# Fitting a minibinder to SUKH-1

This site asks a binder to handle two kinds of chemistry at once. Exposed phenylalanines and isoleucines lie among asparagines, glutamines and charged side chains, so covering the greasy surface risks burying polar groups that then need new hydrogen-bond partners. The target is the SMI1/KNR4 family protein SUKH-1 from Aquabacterium commune, or possibly one domain of it.

Target sequence: MGCSLPNEYREFLVGHNGGRPVPYWFSYIDESGQEDTDGVSSLYGLGFWVPDYRNLQIVHQRFSGRIPPEILAIGDDPCGNQICIATQGERQGQLFLWNHEDEHTPPTYRNVIFLADTFNHFINGLHESQNNGITSLNIAIQKDNVADLEKLLAKDADLEETDQFGRTMLENAAIANALRAFEWLYSRGANPRNSLSLAQENARFFPEHERMVKLIAHLTQHQ

Starting binder: MEEKYKYYKVLVRVKKSKSKTFAPGYARINPDGTVDAYIPSKNYKDPKYWISEDDADIIFIDV

Predicted starting complex, target first:
Amino acid sequence: MGCSLPNEYREFLVGHNGGRPVPYWFSYIDESGQEDTDGVSSLYGLGFWVPDYRNLQIVHQRFSGRIPPEILAIGDDPCGNQICIATQGERQGQLFLWNHEDEHTPPTYRNVIFLADTFNHFINGLHESQNNGITSLNIAIQKDNVADLEKLLAKDADLEETDQFGRTMLENAAIANALRAFEWLYSRGANPRNSLSLAQENARFFPEHERMVKLIAHLTQHQ
Amino acid sequence: MEEKYKYYKVLVRVKKSKSKTFAPGYARINPDGTVDAYIPSKNYKDPKYWISEDDADIIFIDV
């Protein structure tokens, strides 16, 4: 196996032997031709000391007959998709994303998406979650980091846009007990919606969240 | 029994969701090492809803 590995990837294994890169986000063009982003959960490593879930040889055996034989799984994303590198053929050294949710038997390339021309191009292209701005905003909210919120929030952002849980950024600040972020978003005109009730429910489990309940009541009932 | 849990700030994504966006939540680590996430939301029938790591992607946040 090591003898057929593209040089750049082999050098990575010698120098780092896997792990999670920093930053860990990458951009790609999906099957519909639209730009999307994803995150590296881990890059696999060699050796019997490497845990099974990120061991290159063990993962290779697990996917035997499931991934096209010309590409090798070298890492994953949080959803179980495989980041792969071509080890043979005219695409040798190129990187791909194998979509586990659209797996075919026998394997085909229909669920395989191009990522990068070389391993180093992929690694050097890793970035902060700029193309997934909502997740980056939510990280700033969880950390109660207003400076990051100001930096990341688009001037014309729709403060009323909701996430998969039906929550706005302001409601997420209420849930996070992010006092400064809540006040900042409210001062920019965010609608409190269900923020008070969400904070009250949280305070039943997290008594320190009573500070958020008091803040919301103060801001919304005296206006 | 309640004082046995430590809660962690996390970002959560439901695996069945089409969204790749992670959103604020909390997590606890069970005695057997498994992780549950807490997702307060009006889109779930119980805002105290706990979801297992089998059904969610969870990112722990250093705060």

All structures here are computer models, and all binding effects are predicted from them rather than measured. Each mutant is built on the best design so far, called the reference, and compared with it. Residue numbers above 63 belong to the target; lower ones are the binder's unless marked otherwise.

## 1. Thr21Asn, Tyr26Ile, Phe60Trp

With these swaps, predicted binding goes up. Tyr26, on the second strand, lies against the target's Ile175, Phe206 and His209 and hydrogen-bonds to the Ile175 backbone. Isoleucine gives up that bond and settles against Phe205 and Phe206, where the binder's Tyr7 and Lys9 also gain contacts. Loop residue Asn21 does what threonine did, and position 60 stays off the target.

Better coverage of the phenylalanine pair is a plausible cause, though no swap is isolated. This mutant becomes the reference.

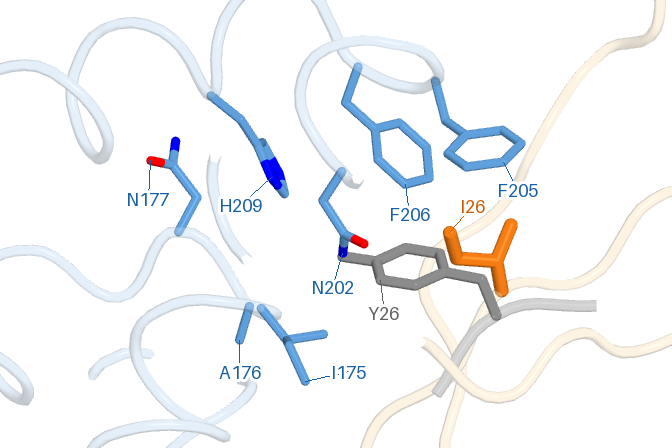
Tyr26Ile near target Ile175, Phe205, Phe206 and His209, with the old side chain gray, the new one orange and target residues blue. These views use one predicted model apiece and draw its polar contacts as dashes; only those that persist from model to model count as bonds in the text.

## 2. Val12Pro, Lys16Ile, Phe22Met

The binder bearing these swaps is predicted to stick far worse than the reference. It cannot be placed reliably, so there are no new contacts to read. In the reference, Phe22 bonds through its backbone to the target's Thr135 and Asn138, Val12 only grazes the target, and Lys16 is free of it. Proline lacks an amide hydrogen and may disrupt the first strand.

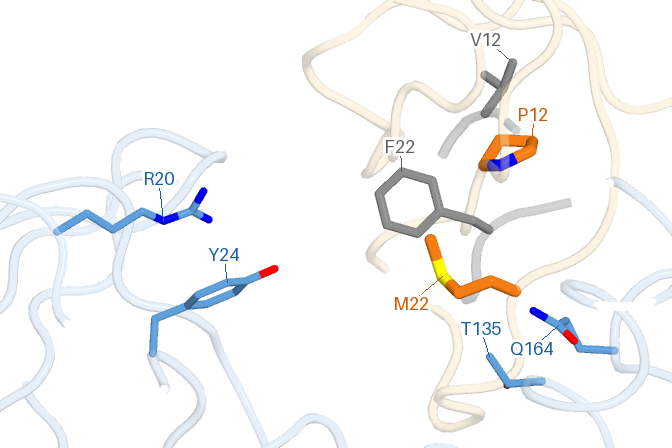
Phe22Met and Val12Pro, with target Arg20, Tyr24, Thr135 and Gln164.

## 3. Lys4Asn, Asp46Pro, Ile59Leu

These swaps leave the modelled hold on the target tighter. The contacts do not explain why: loop positions 4 and 46 have no lasting partner before or after, and Leu59, on the fourth strand, gains only a light touch on the target's Ile139. Proline might stiffen its loop, but that is conjecture. All three swaps pass into the new reference.

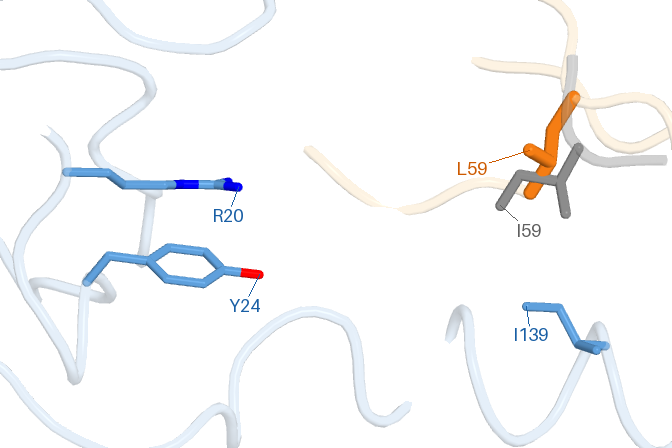
Ile59Leu, with target Arg20, Tyr24 and Ile139.

## 4. Leu11Phe, Ile39Ala, Pro40Met

With this set introduced, predicted affinity falls sharply. Phe11 and Ala39 keep their predecessors' partners, while Met40 reaches from its loop beyond the target's Ile175 to Leu198, Glu201 and Asn202. But the binder shifts, and Val10 loses its backbone hydrogen bond to the target's Gln142. The added bulk may be levering the binder out of its seat, a cost that extra local contact need not repay.

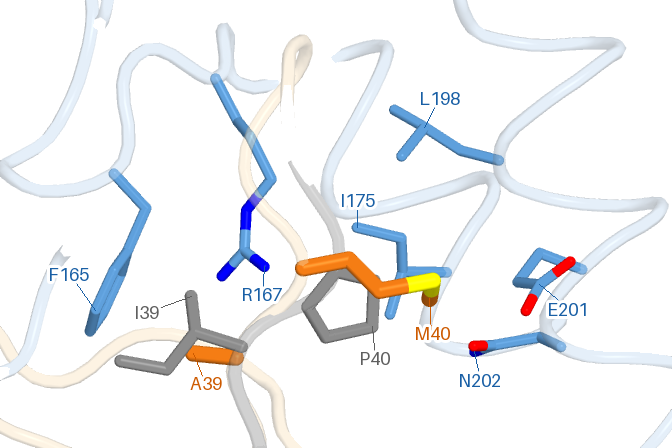
Pro40Met and Ile39Ala near target Phe165, Arg167, Ile175 and Leu198, with the old binder laid onto the new pose.

## 5. Lys18Ile, Ala23Tyr, Tyr44Met

What happens to computed binding here is that it goes down. Ala23, on the second strand, rests on the target's Phe165; tyrosine spreads onto Ile134, Asp163 and Gln164 as well, and nearby Asn21 loses its backbone bond to Gln164. Met44 abandons the contact that Tyr44 makes with Phe165, while position 18 remains unengaged. Either crowding at 23 or lost aromatic packing at 44 could be responsible.

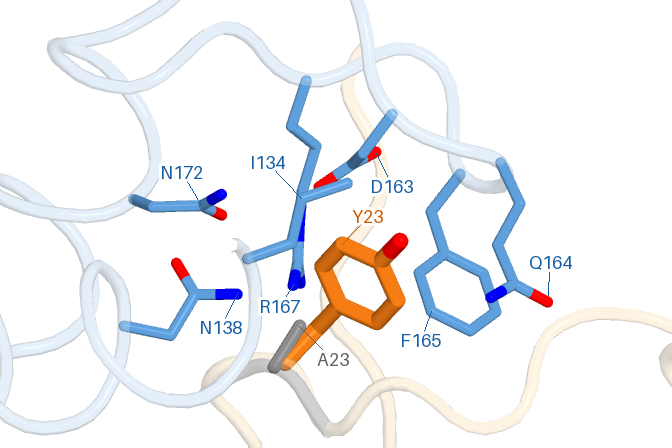
Ala23Tyr near target Ile134, Asp163, Gln164 and Phe165, with the old binder laid onto the new pose.

## 6. Val14Ile, Phe22Ile, Tyr38Phe

This mutant is expected to stick much less well than the reference. Ile14 still meets the target's Phe165, but Ile22 loses the backbone bond to Thr135 while keeping that to Asn138. On the third strand, Phe38 preserves the packing of tyrosine without its hydrogen bond to the target's Glu201. The binder also moves, perhaps because a β-branched residue at 22 suits the loop's conformation poorly.

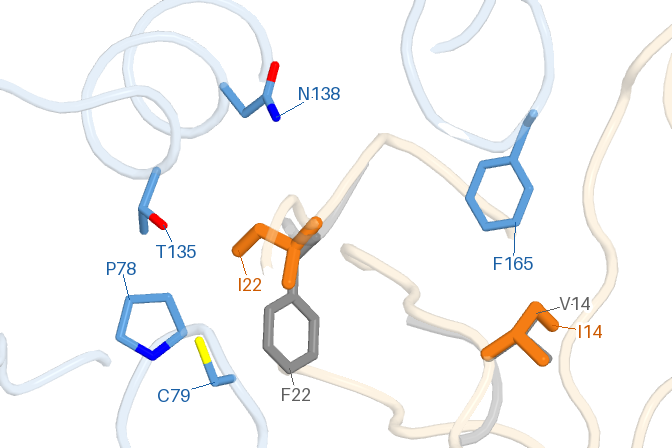
Phe22Ile and Val14Ile near target Thr135, Asn138 and Phe165, with the old binder laid onto the new pose.

## 7. Met1Ile, Lys15Leu, Ala23Val

These swaps leave the predicted grip far looser. Ile1 covers the target's Arg204 and Phe205 as methionine does. Leu15 loses the contact between lysine and the target's Glu101, and presumably some electrostatic attraction with it. Val23 adds Asp163 to the Phe165 contact, as tyrosine did, which suggests that growth here presses on a carboxylate better left solvated.

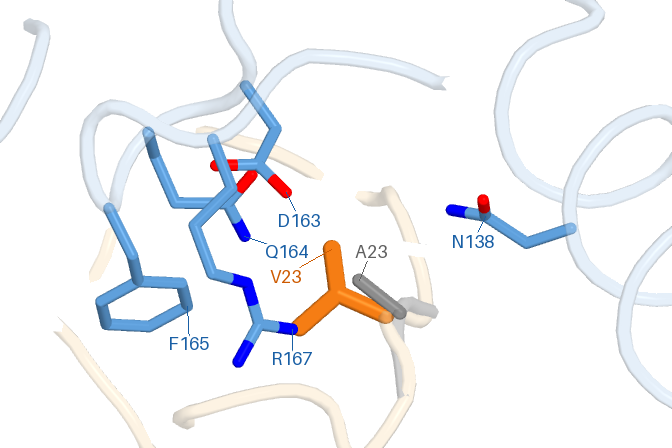
Ala23Val near target Asp163, Phe165 and Arg167, with the old binder laid onto the new pose.

## 8. Arg13Gln, Ile26Phe, Ile61Thr

With these swaps in place, modelled affinity drops steeply. Phe26 reaches the target's Ile175, Asn202 and His209 and keeps Phe206, but leaves Phe205. The contacts that Tyr7 and Lys9 gained in the first mutant disappear, so a ring at 26 may disturb its neighbours' packing. Thr61 also surrenders isoleucine's packing against the target's Gln142 and Lys143, while position 13 stays marginal.

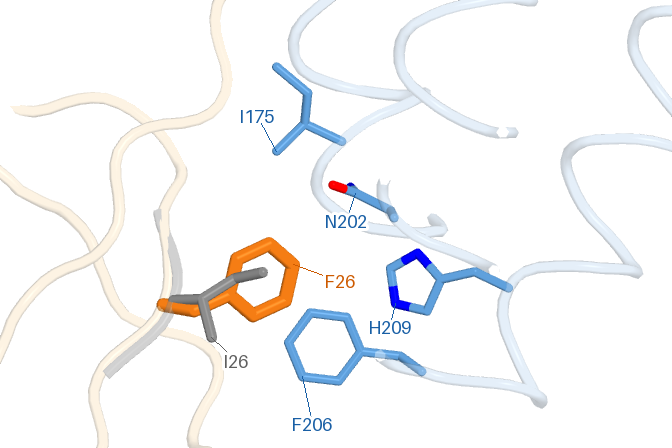
Ile26Phe near target Ile175, Asn202, Phe206 and His209, with the old binder laid onto the new pose.

## 9. Val10Ser, Ala23Glu, Asp62Trp

Predicted binding goes down a long way, and no trustworthy arrangement of the complex emerges. Judging from the reference alone, Glu23 would bring a negative charge against the target's Phe165 and near Asp163. Serine, a poorer strand former than valine, might loosen the backbone that bonds to the target's Gln142. Asp62 only brushes Lys143 and offers little clue.

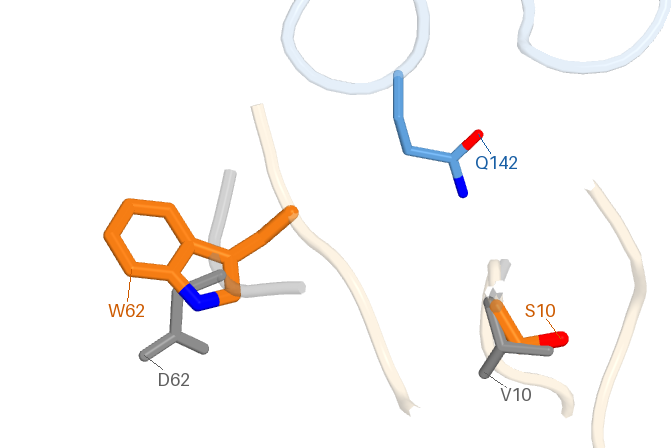
Asp62Trp and Val10Ser with target Gln142, the mutant laid onto the reference's pose.

## 10. Val10Leu, Ser19Pro, Tyr38Met

The binder carrying this trio is computed to stick far worse than the reference. Leu10 loses the backbone bond to the target's Gln142, and Pro19 scarcely reaches Gln164, on which serine rests. Met38 retains Phe205 but lets go of Glu201. Separate parts of the interface thin out together, so the blame cannot be assigned.

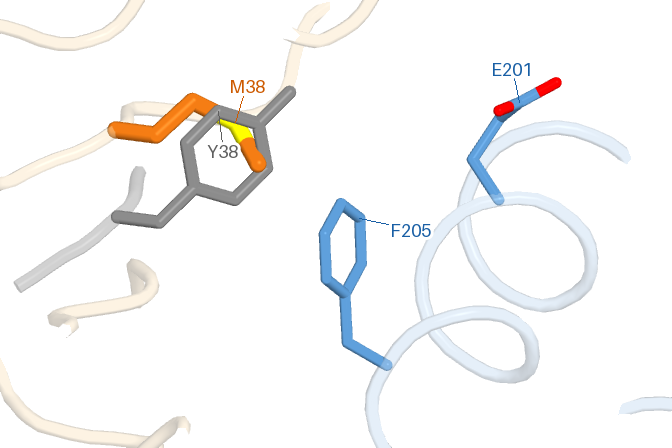
Tyr38Met, with target Glu201 and Phe205.

## 11. Asn21Asp, Ser41Val, Trp50Phe

These loop swaps leave the expected hold looser. Asp21 keeps asparagine's contacts with the target's Ile134 and Gln164, and Phe50 stays on Phe205. Valine, however, has no hydroxyl to replace the hydrogen bond from Ser41 to the backbone of the target's Phe165. That loss is a reasonable suspect, although the new charge at 21 may also carry a cost.

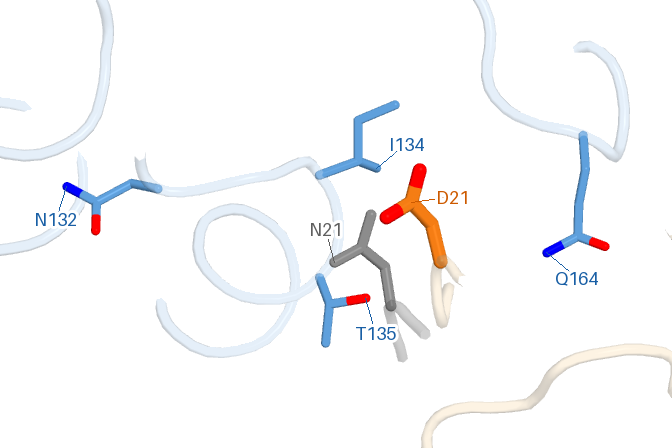
Asn21Asp, with target Asn132, Ile134, Thr135 and Gln164.

## 12. Lys9Glu, Leu11Ile, Val14Trp

With these first-strand swaps, predicted affinity falls. Lys9 donates a hydrogen bond to the backbone of the target's Ala176. Glutamate cannot, and although it bonds to His209 instead, it sits near the like-charged Glu208. Ile11 drops leucine's contact with Asn138, and the Val10 bond to Gln142 goes too. Trp14 remains on the target's Phe165, where new contacts from Asn43 and Pro46 apparently fail to compensate.

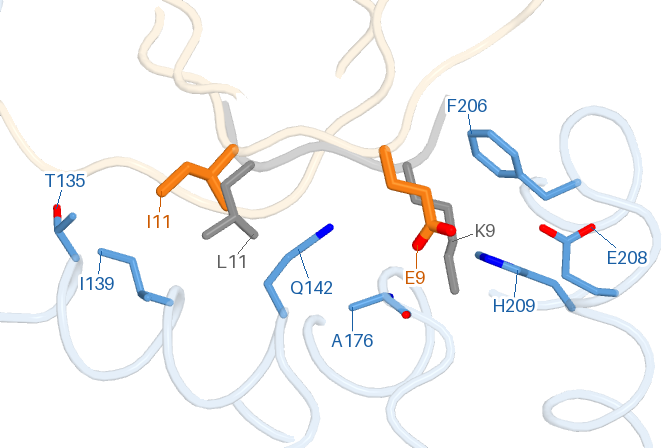
Lys9Glu and Leu11Ile, with target Ile139, Gln142, Ala176, Glu208 and His209.

## 13. Asn21His, Tyr38Asn, Val63Thr

What happens to predicted binding is that it more or less stays put. His21 preserves the contacts of asparagine, and Thr63 leaves the target's Lys143. Asn38 loses both Glu201 and Phe205, while Tyr49 picks up Phe205 and Lys15 bonds to the target's His100. These gains may offset the loss; in this combination, at least, Tyr38 is dispensable. The reference is retained.

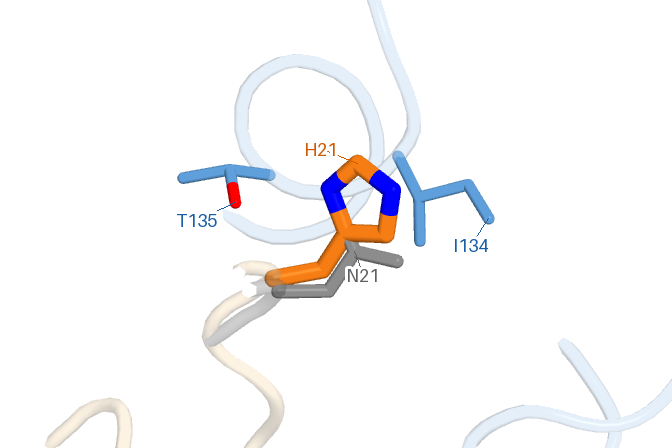
Asn21His near target Ile134 and Thr135, with the old binder laid onto the new pose.

## 14. Ser19Leu, Ile26Val, Tyr38Arg

This binder is predicted to stick worse than the reference. Leu19 stays on the target's Gln164, Val26 stays on Phe205 and Phe206, and Arg38 forms a salt bridge with Glu201 as Tyr49 again takes up Phe205. The contacts give no clear reason for the decline. Valine may fill its space less fully, and a salt bridge often barely repays the cost of stripping water from its charges.

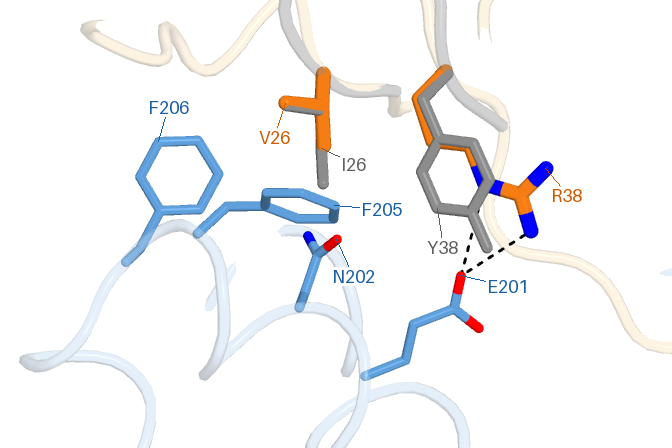
Ile26Val and Tyr38Arg near target Glu201, Phe205 and Phe206, with the old binder laid onto the new pose.

## 15. Asn21Thr, Ile26Tyr, Ser41Pro

These swaps, two of them reversions, leave the modelled hold much looser. Thr21 keeps the same partners. Tyr26 hydrogen-bonds to the target's Ile175 backbone and His209, but leaves Phe205, and Tyr7 and Lys9 lose Phe205 and Phe206 respectively, just as with Phe26. Pro41 exchanges serine's bond to Phe165 for a backbone bond to the target's Arg167, which Pro24 loses. Both the ring at 26 and the altered loop could contribute.

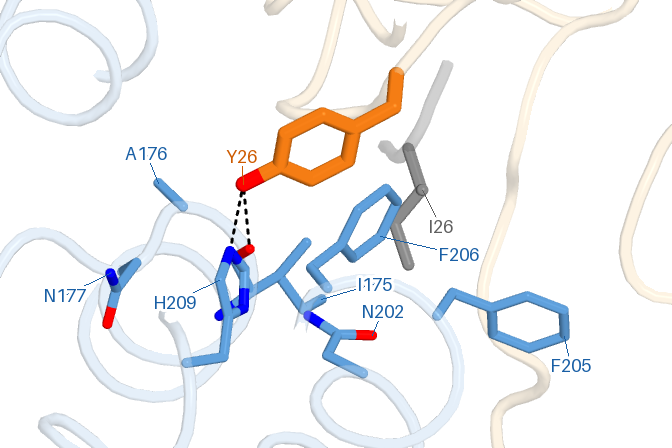
Ile26Tyr, with target Ile175, Phe205, Phe206 and His209.

## The resulting design and what the target wants

The best design is the third mutant, carrying Lys4Asn, Thr21Asn, Tyr26Ile, Asp46Pro, Ile59Leu and Phe60Trp. It is predicted to bind far better than the starting binder, and its interface is modelled with confidence.

Final binder: MEENYKYYKVLVRVKKSKSKNFAPGIARINPDGTVDAYIPSKNYKPPKYWISEDDADILWIDV

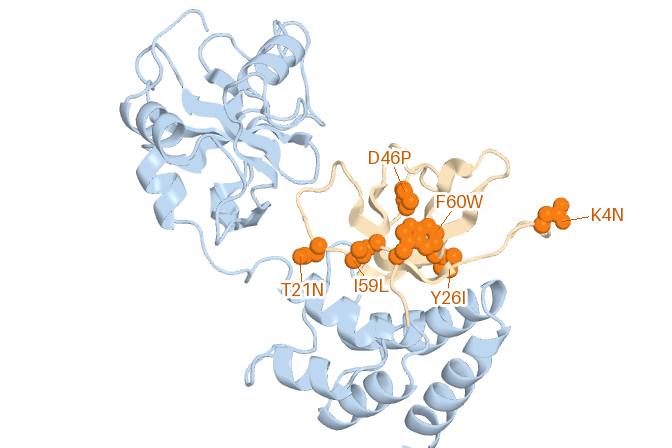
The final complex, with the target pale blue, the binder pale orange and side chains that differ from the start as orange spheres.

Because swaps always come in groups, preferences at single positions are inferences. The predictions favor nonpolar cover for the target's Phe205 and Phe206, with isoleucine at binder position 26 rather than an aromatic ring or the shorter valine, supported by Tyr7 and Trp50. Around the target's Phe165, they favor a small alanine at 23, accompanied by Val14, Ile39 and Tyr44. Leu11 and Ile61 supply aliphatic packing along the target helix that bears Gln142.

The favored polar side chains are the donors Lys9 and Ser41, both directed at target backbone. The binder's own backbone also anchors it, from Val10 to Gln142, Phe22 to Thr135 and Asn138, and Pro24 and Pro40 to Arg167. Position 21 keeps its contacts with varied side chains, and Tyr38 can be lost in at least one combination. The predictions discourage bulk or charge at 23, an acid at 9, and swaps that disturb those backbone bonds, even when the new side chain touches more of the target.